The target is an extradiol dioxygenase from Alphaproteobacteria.

Target sequence: MTWKPEGYTSLSPYLIVPDAQKTLDFVAKVFSAEPLRIHRRDDGSIMHAEARIDDTVLMMGEMAEGPKSNVHVYCANVEQAFQRALDAGGTVVQPLEPKPDGDRRGGVDDGNNTTWWLSRQEA

Starting minibinder, 63 residues: SDEEDAEEQARDILDFYKDVVEELGIENQKIAVFYETDRGNLWELVIDVRDGKFHTSLRRIPQ

All structures and outcomes described here are computed predictions, and none has been confirmed by experiment.

Were the binder to carry Phe16Val, how would it fare against the target relative to the starting design?

Result: Likely worse, so the starting sequence remains the working design. Phe16, in the binder's first helix, rests against the target's Tyr14, Met47, Gly61, Glu62 and Met63. With valine there, the binder cannot be placed on the target with confidence. A short, branched side chain probably cannot span the surface that the ring covers, and valine is also less suited to a helix.

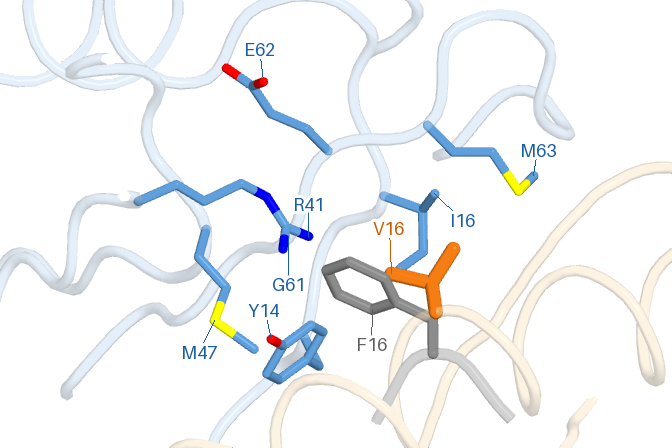
Phe16Val, with the old side chain in gray, the new one in orange, and target residues including Tyr14, Met47 and Met63 in blue. The close-ups each come from a single predicted structure, whose polar contacts are dashed; the description keeps to bonds found in a majority of the models.

Does Ile31Leu/Glu36Asn improve complementarity at the interface?

Result: No, predicted binding worsens sharply. Both positions lie in the binder's first strand. Ile31 contacts the target's Tyr14, while Glu36 pairs backbone to backbone with target Lys68 and hydrogen-bonds to target Asn70. The variant has no reliable modelled arrangement. Leucine favours strands less than isoleucine does, and asparagine is shorter than glutamate and uncharged, so either change, or both, could be responsible.

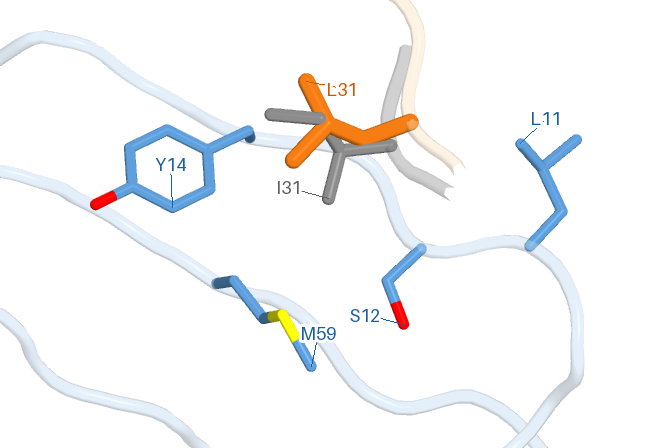
The Ile31Leu change beside the target's Leu11, Ser12, Tyr14 and Met59.

Is Ile31Met something I'd regret ordering, binding-wise?

Result: Probably; binding is predicted to get worse. Here the strand residue that meets the target's Tyr14 changes alone, and that is enough to make the binder's placement uncertain. Isoleucine branches close to the backbone, which suits a strand and offers a compact surface to an aromatic ring. Methionine is also hydrophobic, but may be too flexible for the job.

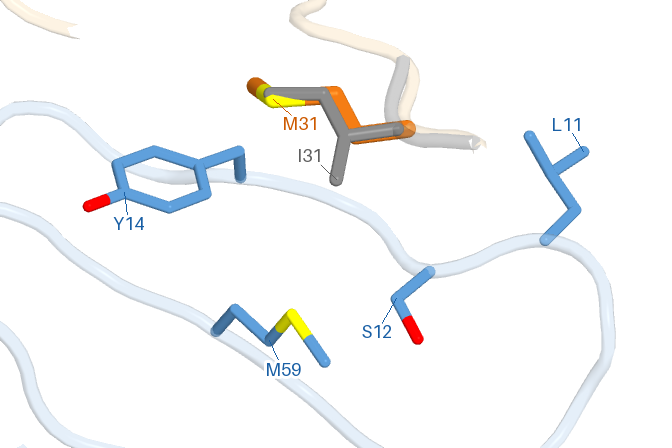
Ile31Met, shown with Leu11, Ser12, Tyr14 and Met59 of the target.

How would you characterise the effect of Ala32Asp on binding?

Result: Neutral: predicted binding is essentially unaltered, and the working design keeps alanine. In the binder's first strand, Ala32 touches the target's Leu11 and forms backbone hydrogen bonds with its Ser12 and Tyr14. Aspartate preserves all of this. Strand pairing uses main-chain atoms, which may be why even a new charge makes so little difference.

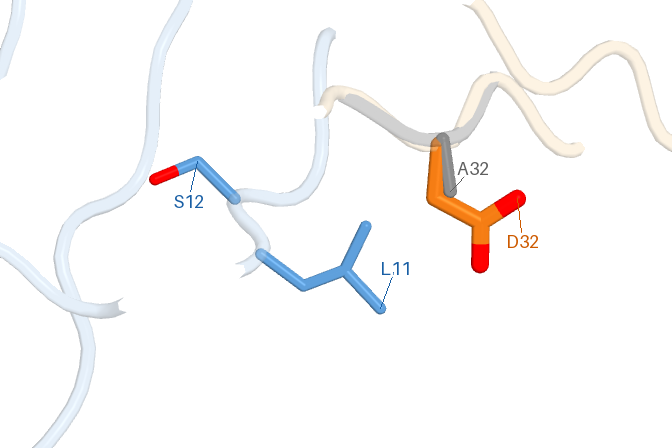
Ala32Asp next to the target's Leu11 and Ser12.

Suppose someone swapped in Phe16Met. Would that be an upgrade for binding?

Result: No, a predicted downgrade. Phenylalanine reaches from the binder's helix to the target's Tyr14, Met47 and the stretch from Gly61 to Met63, whereas methionine yields no dependable complex. Methionine is longer than valine and comfortable in a helix, so the two results together suggest that the broad, flat ring itself matters.

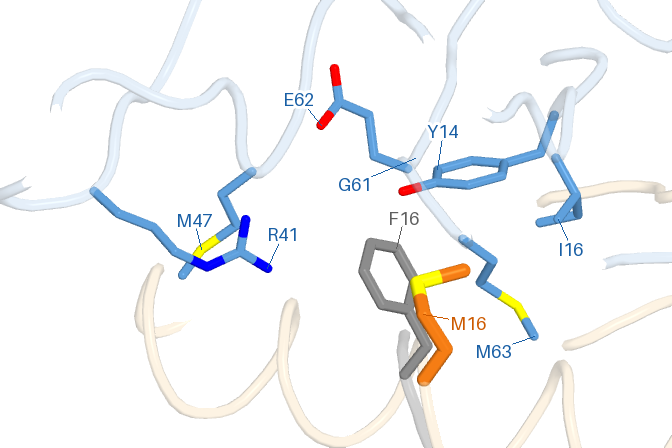
Phe16Met among target residues including Tyr14, Met47, Gly61, Glu62 and Met63.

How does the Tyr35Phe variant compare with the working design in its affinity for the target?

Result: It is predicted to fall short. Tyr35, in the binder's first strand, lies against Pro67 in a target loop. Phenylalanine keeps the ring and drops only the hydroxyl, yet the binding arrangement becomes doubtful. No hydrogen bond from that hydroxyl to the target is seen, so the contacts do not explain the loss.

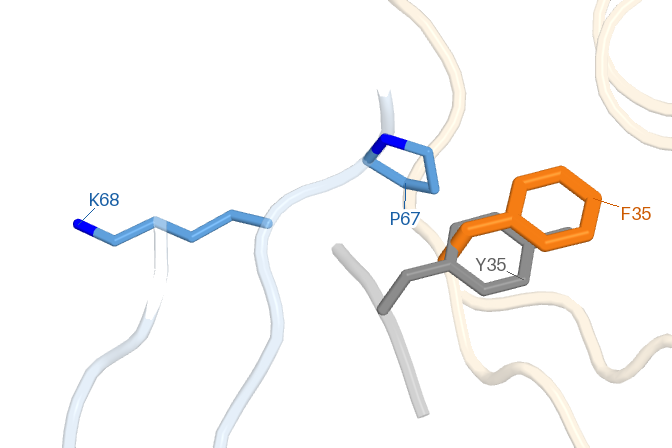
Tyr35Phe alongside the target's Pro67 and Lys68.

Were the binder to carry Asp19Glu, how would it fare relative to the working design?

Result: Likely better, and the change is carried forward. Asp19, on the binder's first helix, only grazes the target's Met47, while glutamate settles against it. The charge is the same, but the side chain is one methylene longer. That extra reach plausibly improves packing with the methionine, and glutamate's greater preference for helices may also help.

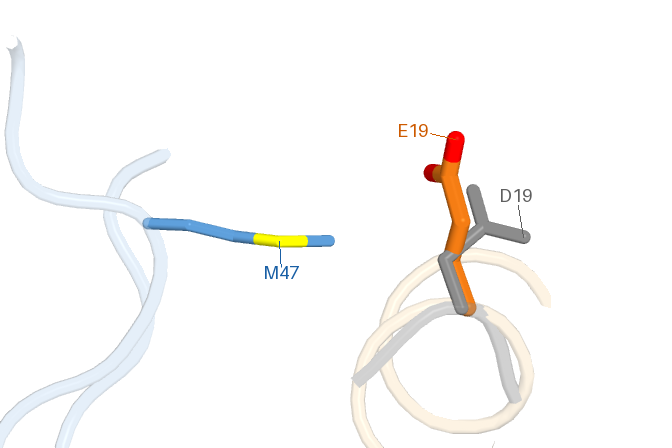
Asp19Glu near Met47 of the target.

Does Asn28Pro improve the fit between binder and target?

Result: No, modelled binding becomes much worse. In the working design, Asn28 sits early in the first strand and makes only glancing contact with the target's Trp3. With proline, no trustworthy placement emerges. So light a contact hardly accounts for the drop. More likely, proline's constrained backbone and missing amide hydrogen disturb the strand that pairs with the target.

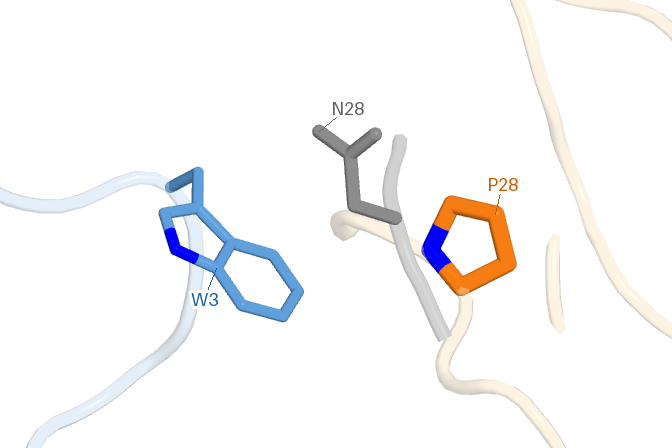
Asn28Pro laid onto the earlier design's pose, with the target's Trp3.

Would I regret ordering Asp12Lys/Asp38Lys, as far as binding goes?

Result: No, predicted binding improves greatly, and both changes join the working design. Binder position 12, in the first helix, just brushes the target's Met63 before and after. Binder position 38, in a loop, has no consistent target contact with either side chain. Direct contacts therefore leave the gain unexplained. Replacing two acids with two bases makes this acidic binder less negative, which might help electrostatically, but neither change can be credited alone.

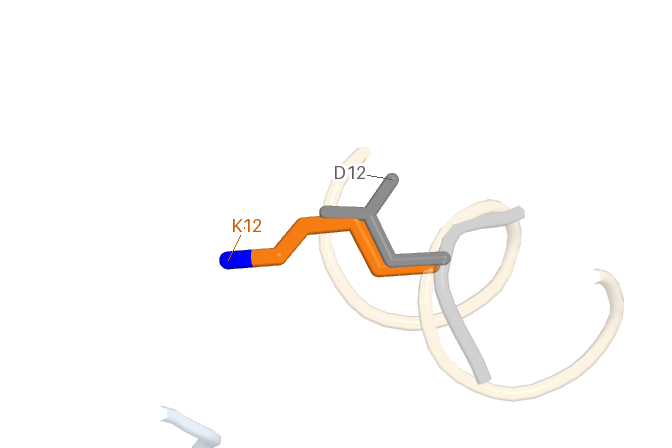
The Asp12Lys change, with no target residue close enough to be drawn.

What is the effect of Leu24His on binding to the target?

Result: Strongly unfavourable: predicted binding suffers badly. Leu24, late in the binder's first helix, nestles against the target's His39 and His48. The histidine variant cannot be positioned reliably. Although its neighbours on the target are histidines, their rings can serve as packing surfaces, and a nonpolar leucine seems to fit them better than another rigid, polar ring.

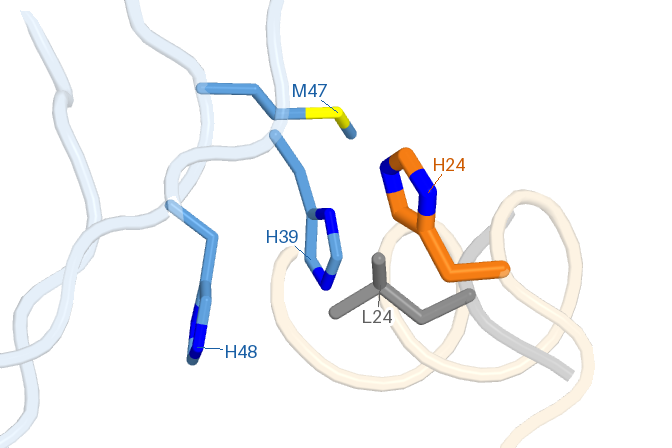
Leu24His with the target's His39, Met47 and His48.

Suppose someone swapped in Phe34Val. Would binding get an upgrade?

Result: Yes, a large predicted upgrade, which the working design takes on. Either residue at this position in the binder's first strand makes a backbone hydrogen bond with the target's Asn70. Elsewhere, binder Phe16 loses contact with target Tyr14 and Met47, so added packing is not the explanation. Valine strongly favours strands and may steady the pairing, or its smaller size may let the binder sit a little differently.

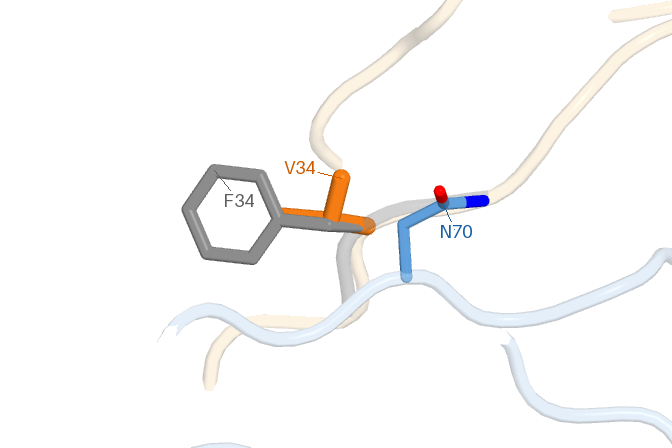
Phe34Val beside Asn70 of the target.

How does Gln29Asp compare in affinity with the working design?

Result: Its computed affinity is lower, so glutamine stays. Gln29, in the binder's first strand, lies along the target's Met59, which aspartate scarcely reaches. The shorter side chain probably gives up useful packing, and it also brings a negative charge near a nonpolar residue.

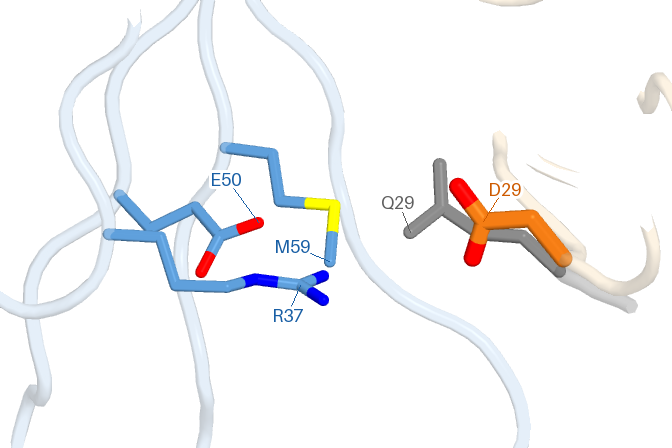
Gln29Asp with the target's Arg37, Glu50 and Met59.

Were the binder to carry Gln29Met instead, how would it fare?

Result: Likely far worse than the working design. Methionine might seem a natural partner for the target's Met59, but where glutamine makes a clear contact, this variant gives no convincing complex. Since both a short acid and a long hydrophobic residue lose ground, binder position 29 may need glutamine's combination of length and neutral polarity.

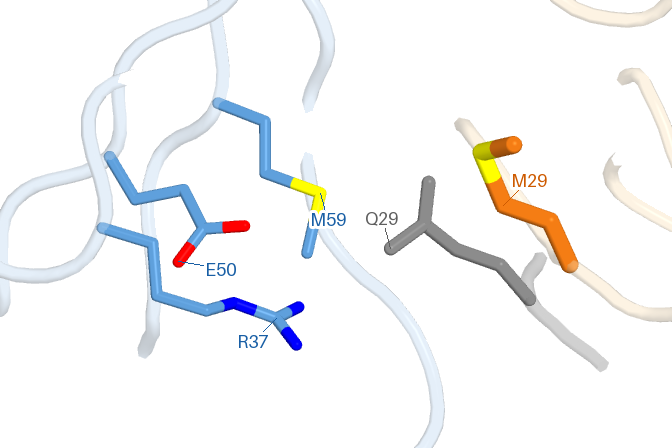
Gln29Met, shown with Arg37, Glu50 and Met59 of the target.

Does Lys30Tyr improve complementarity with the target?

Result: No, binding is expected to worsen greatly. Lys30, in the binder's first strand, leans on the target's Leu11 and pairs through its backbone with target Ser12. With tyrosine, it is unclear how the binder sits. Lysine offers a slim, flexible hydrocarbon stem with a charged tip, and a bulky neutral ring may be a poor substitute in shape, charge or both.

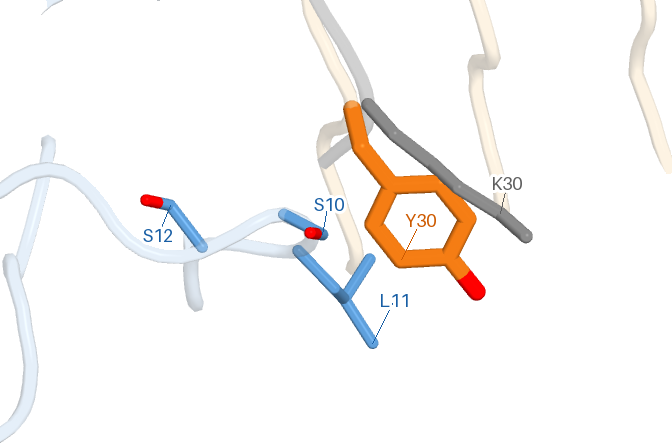
Lys30Tyr laid onto the earlier design's pose, beside the target's Ser10, Leu11 and Ser12.

Is Ile31Met something I'd regret ordering in the current working design?

Result: Probably; predicted binding gets far worse. This time methionine keeps the contact that isoleucine makes with the target's Tyr14, and the binder's Phe16 and Val33 come to touch that tyrosine too. More contacts evidently need not mean a better interface, and they do not account for this result. Methionine loses in both backgrounds, which supports a preference for isoleucine's shape in the strand.

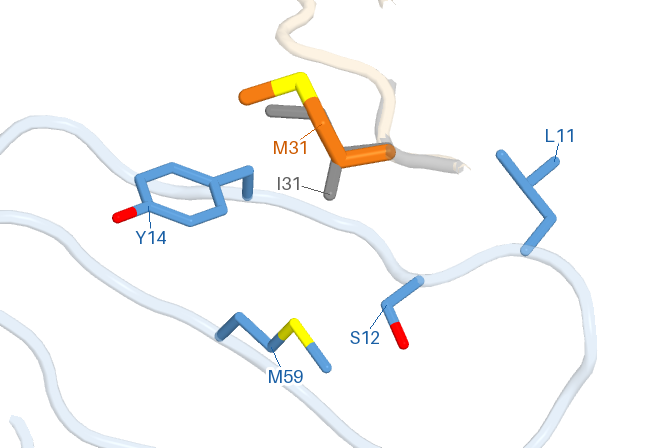
Ile31Met in the current working design, with the target's Leu11, Ser12, Tyr14 and Met59.

How would you characterise the effect of Lys30Ile/Leu42His?

Result: Very unfavourable: modelled binding suffers heavily. Binder Ile30 retains lysine's contact with target Leu11 and its backbone bond to target Ser12. In the binder's second strand, His42 touches target Asn70 just as leucine does. The unchanged contacts offer no explanation. Loss of the lysine's charge would fit the tyrosine result too, but a polar residue at position 42 could equally be responsible.

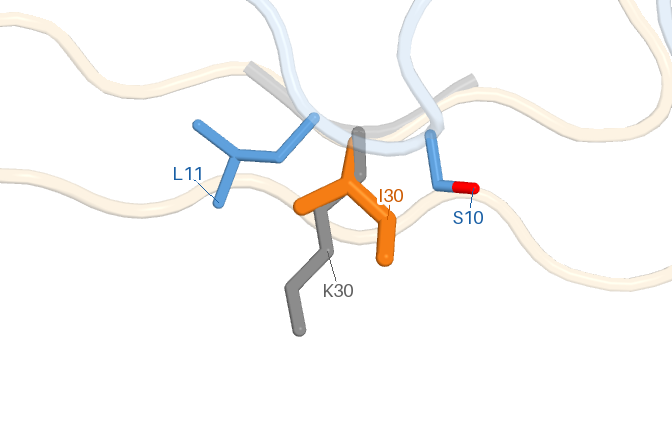
The Lys30Ile change next to the target's Ser10 and Leu11.

Suppose someone swapped in Lys12Met. Would that be an upgrade?

Result: No, the prediction is more of a wash, and lysine stays. Both side chains at this position in the binder's helix merely skim the target's Met63. A positive charge here thus appears dispensable. The earlier gain from Asp12Lys/Asp38Lys may owe more to removing Asp12, or to the change at position 38, than to lysine at position 12.

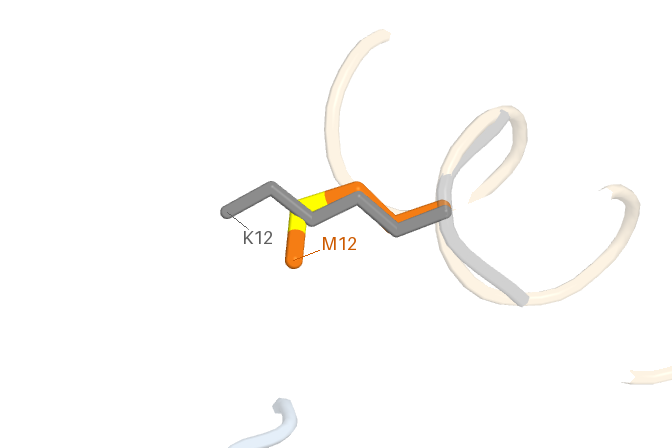
Lys12Met, with no target residue near enough to be shown.

How does the Phe16Leu variant compare with the working design in affinity?

Result: It is predicted to fall far short. In the working design, binder Phe16 covers the target's Gly61, Glu62 and Met63, and with leucine the complex is no longer well defined. Glycine has no side chain, so it plausibly leaves a flat patch that a ring can lie across. That would explain why valine, methionine and leucine, though all hydrophobic, each do worse.

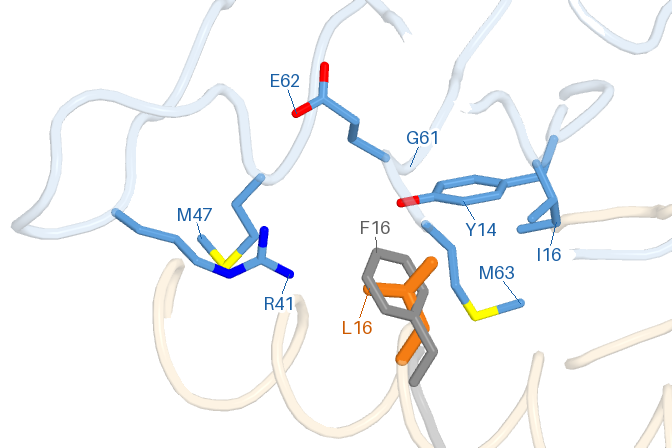
Phe16Leu among target residues including Tyr14, Met47, Gly61, Glu62 and Met63.

The best design overall carries Asp12Lys/Asp19Glu/Phe34Val/Asp38Lys. It is predicted to bind far better than the starting design, and its interface is modelled with confidence.

Final sequence: SDEEDAEEQARKILDFYKEVVEELGIENQKIAVVYETKRGNLWELVIDVRDGKFHTSLRRIPQ

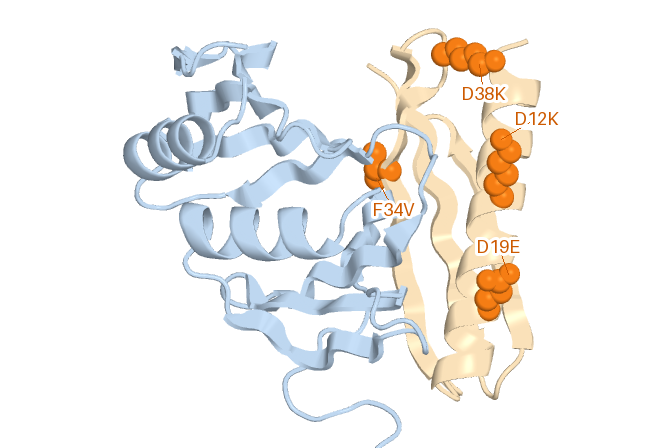
The whole final complex, with the target in pale blue, the binder in pale orange, and side chains that differ from the start as orange spheres.

The predictions favour a binder that pairs a strand with the target's backbone and lays a helix alongside. In the strand, binder Lys30 and Ala32 bond to the target's Ser12 to Tyr14 segment, while binder Val34 and Glu36 bond to its Lys68 to Asn70 segment. The preferred strand side chains are glutamine at 29 against target Met59, lysine at 30 against target Leu11, isoleucine at 31 against target Tyr14, a compact valine at 34, and tyrosine at 35 against target Pro67.

On the binder's helix, they favour an aromatic ring at 16 over target Gly61 to Met63, glutamate's reach at 19 toward target Met47, and a nonpolar leucine at 24 against target His39 and His48. The binder's Gln9, Ile13, Tyr17, Val20 and Glu23 also line the interface, though no variant tests them. Replacing the binder's aspartates at 12 and 38 together with lysines is favoured, and there is some freedom at 12 and 32, where methionine and aspartate respectively are tolerated. The changes to avoid in the binder are aliphatic replacements for Phe16, histidine at 24, proline at 28, and departures from Gln29, Lys30, Ile31 or Tyr35, even those that look conservative.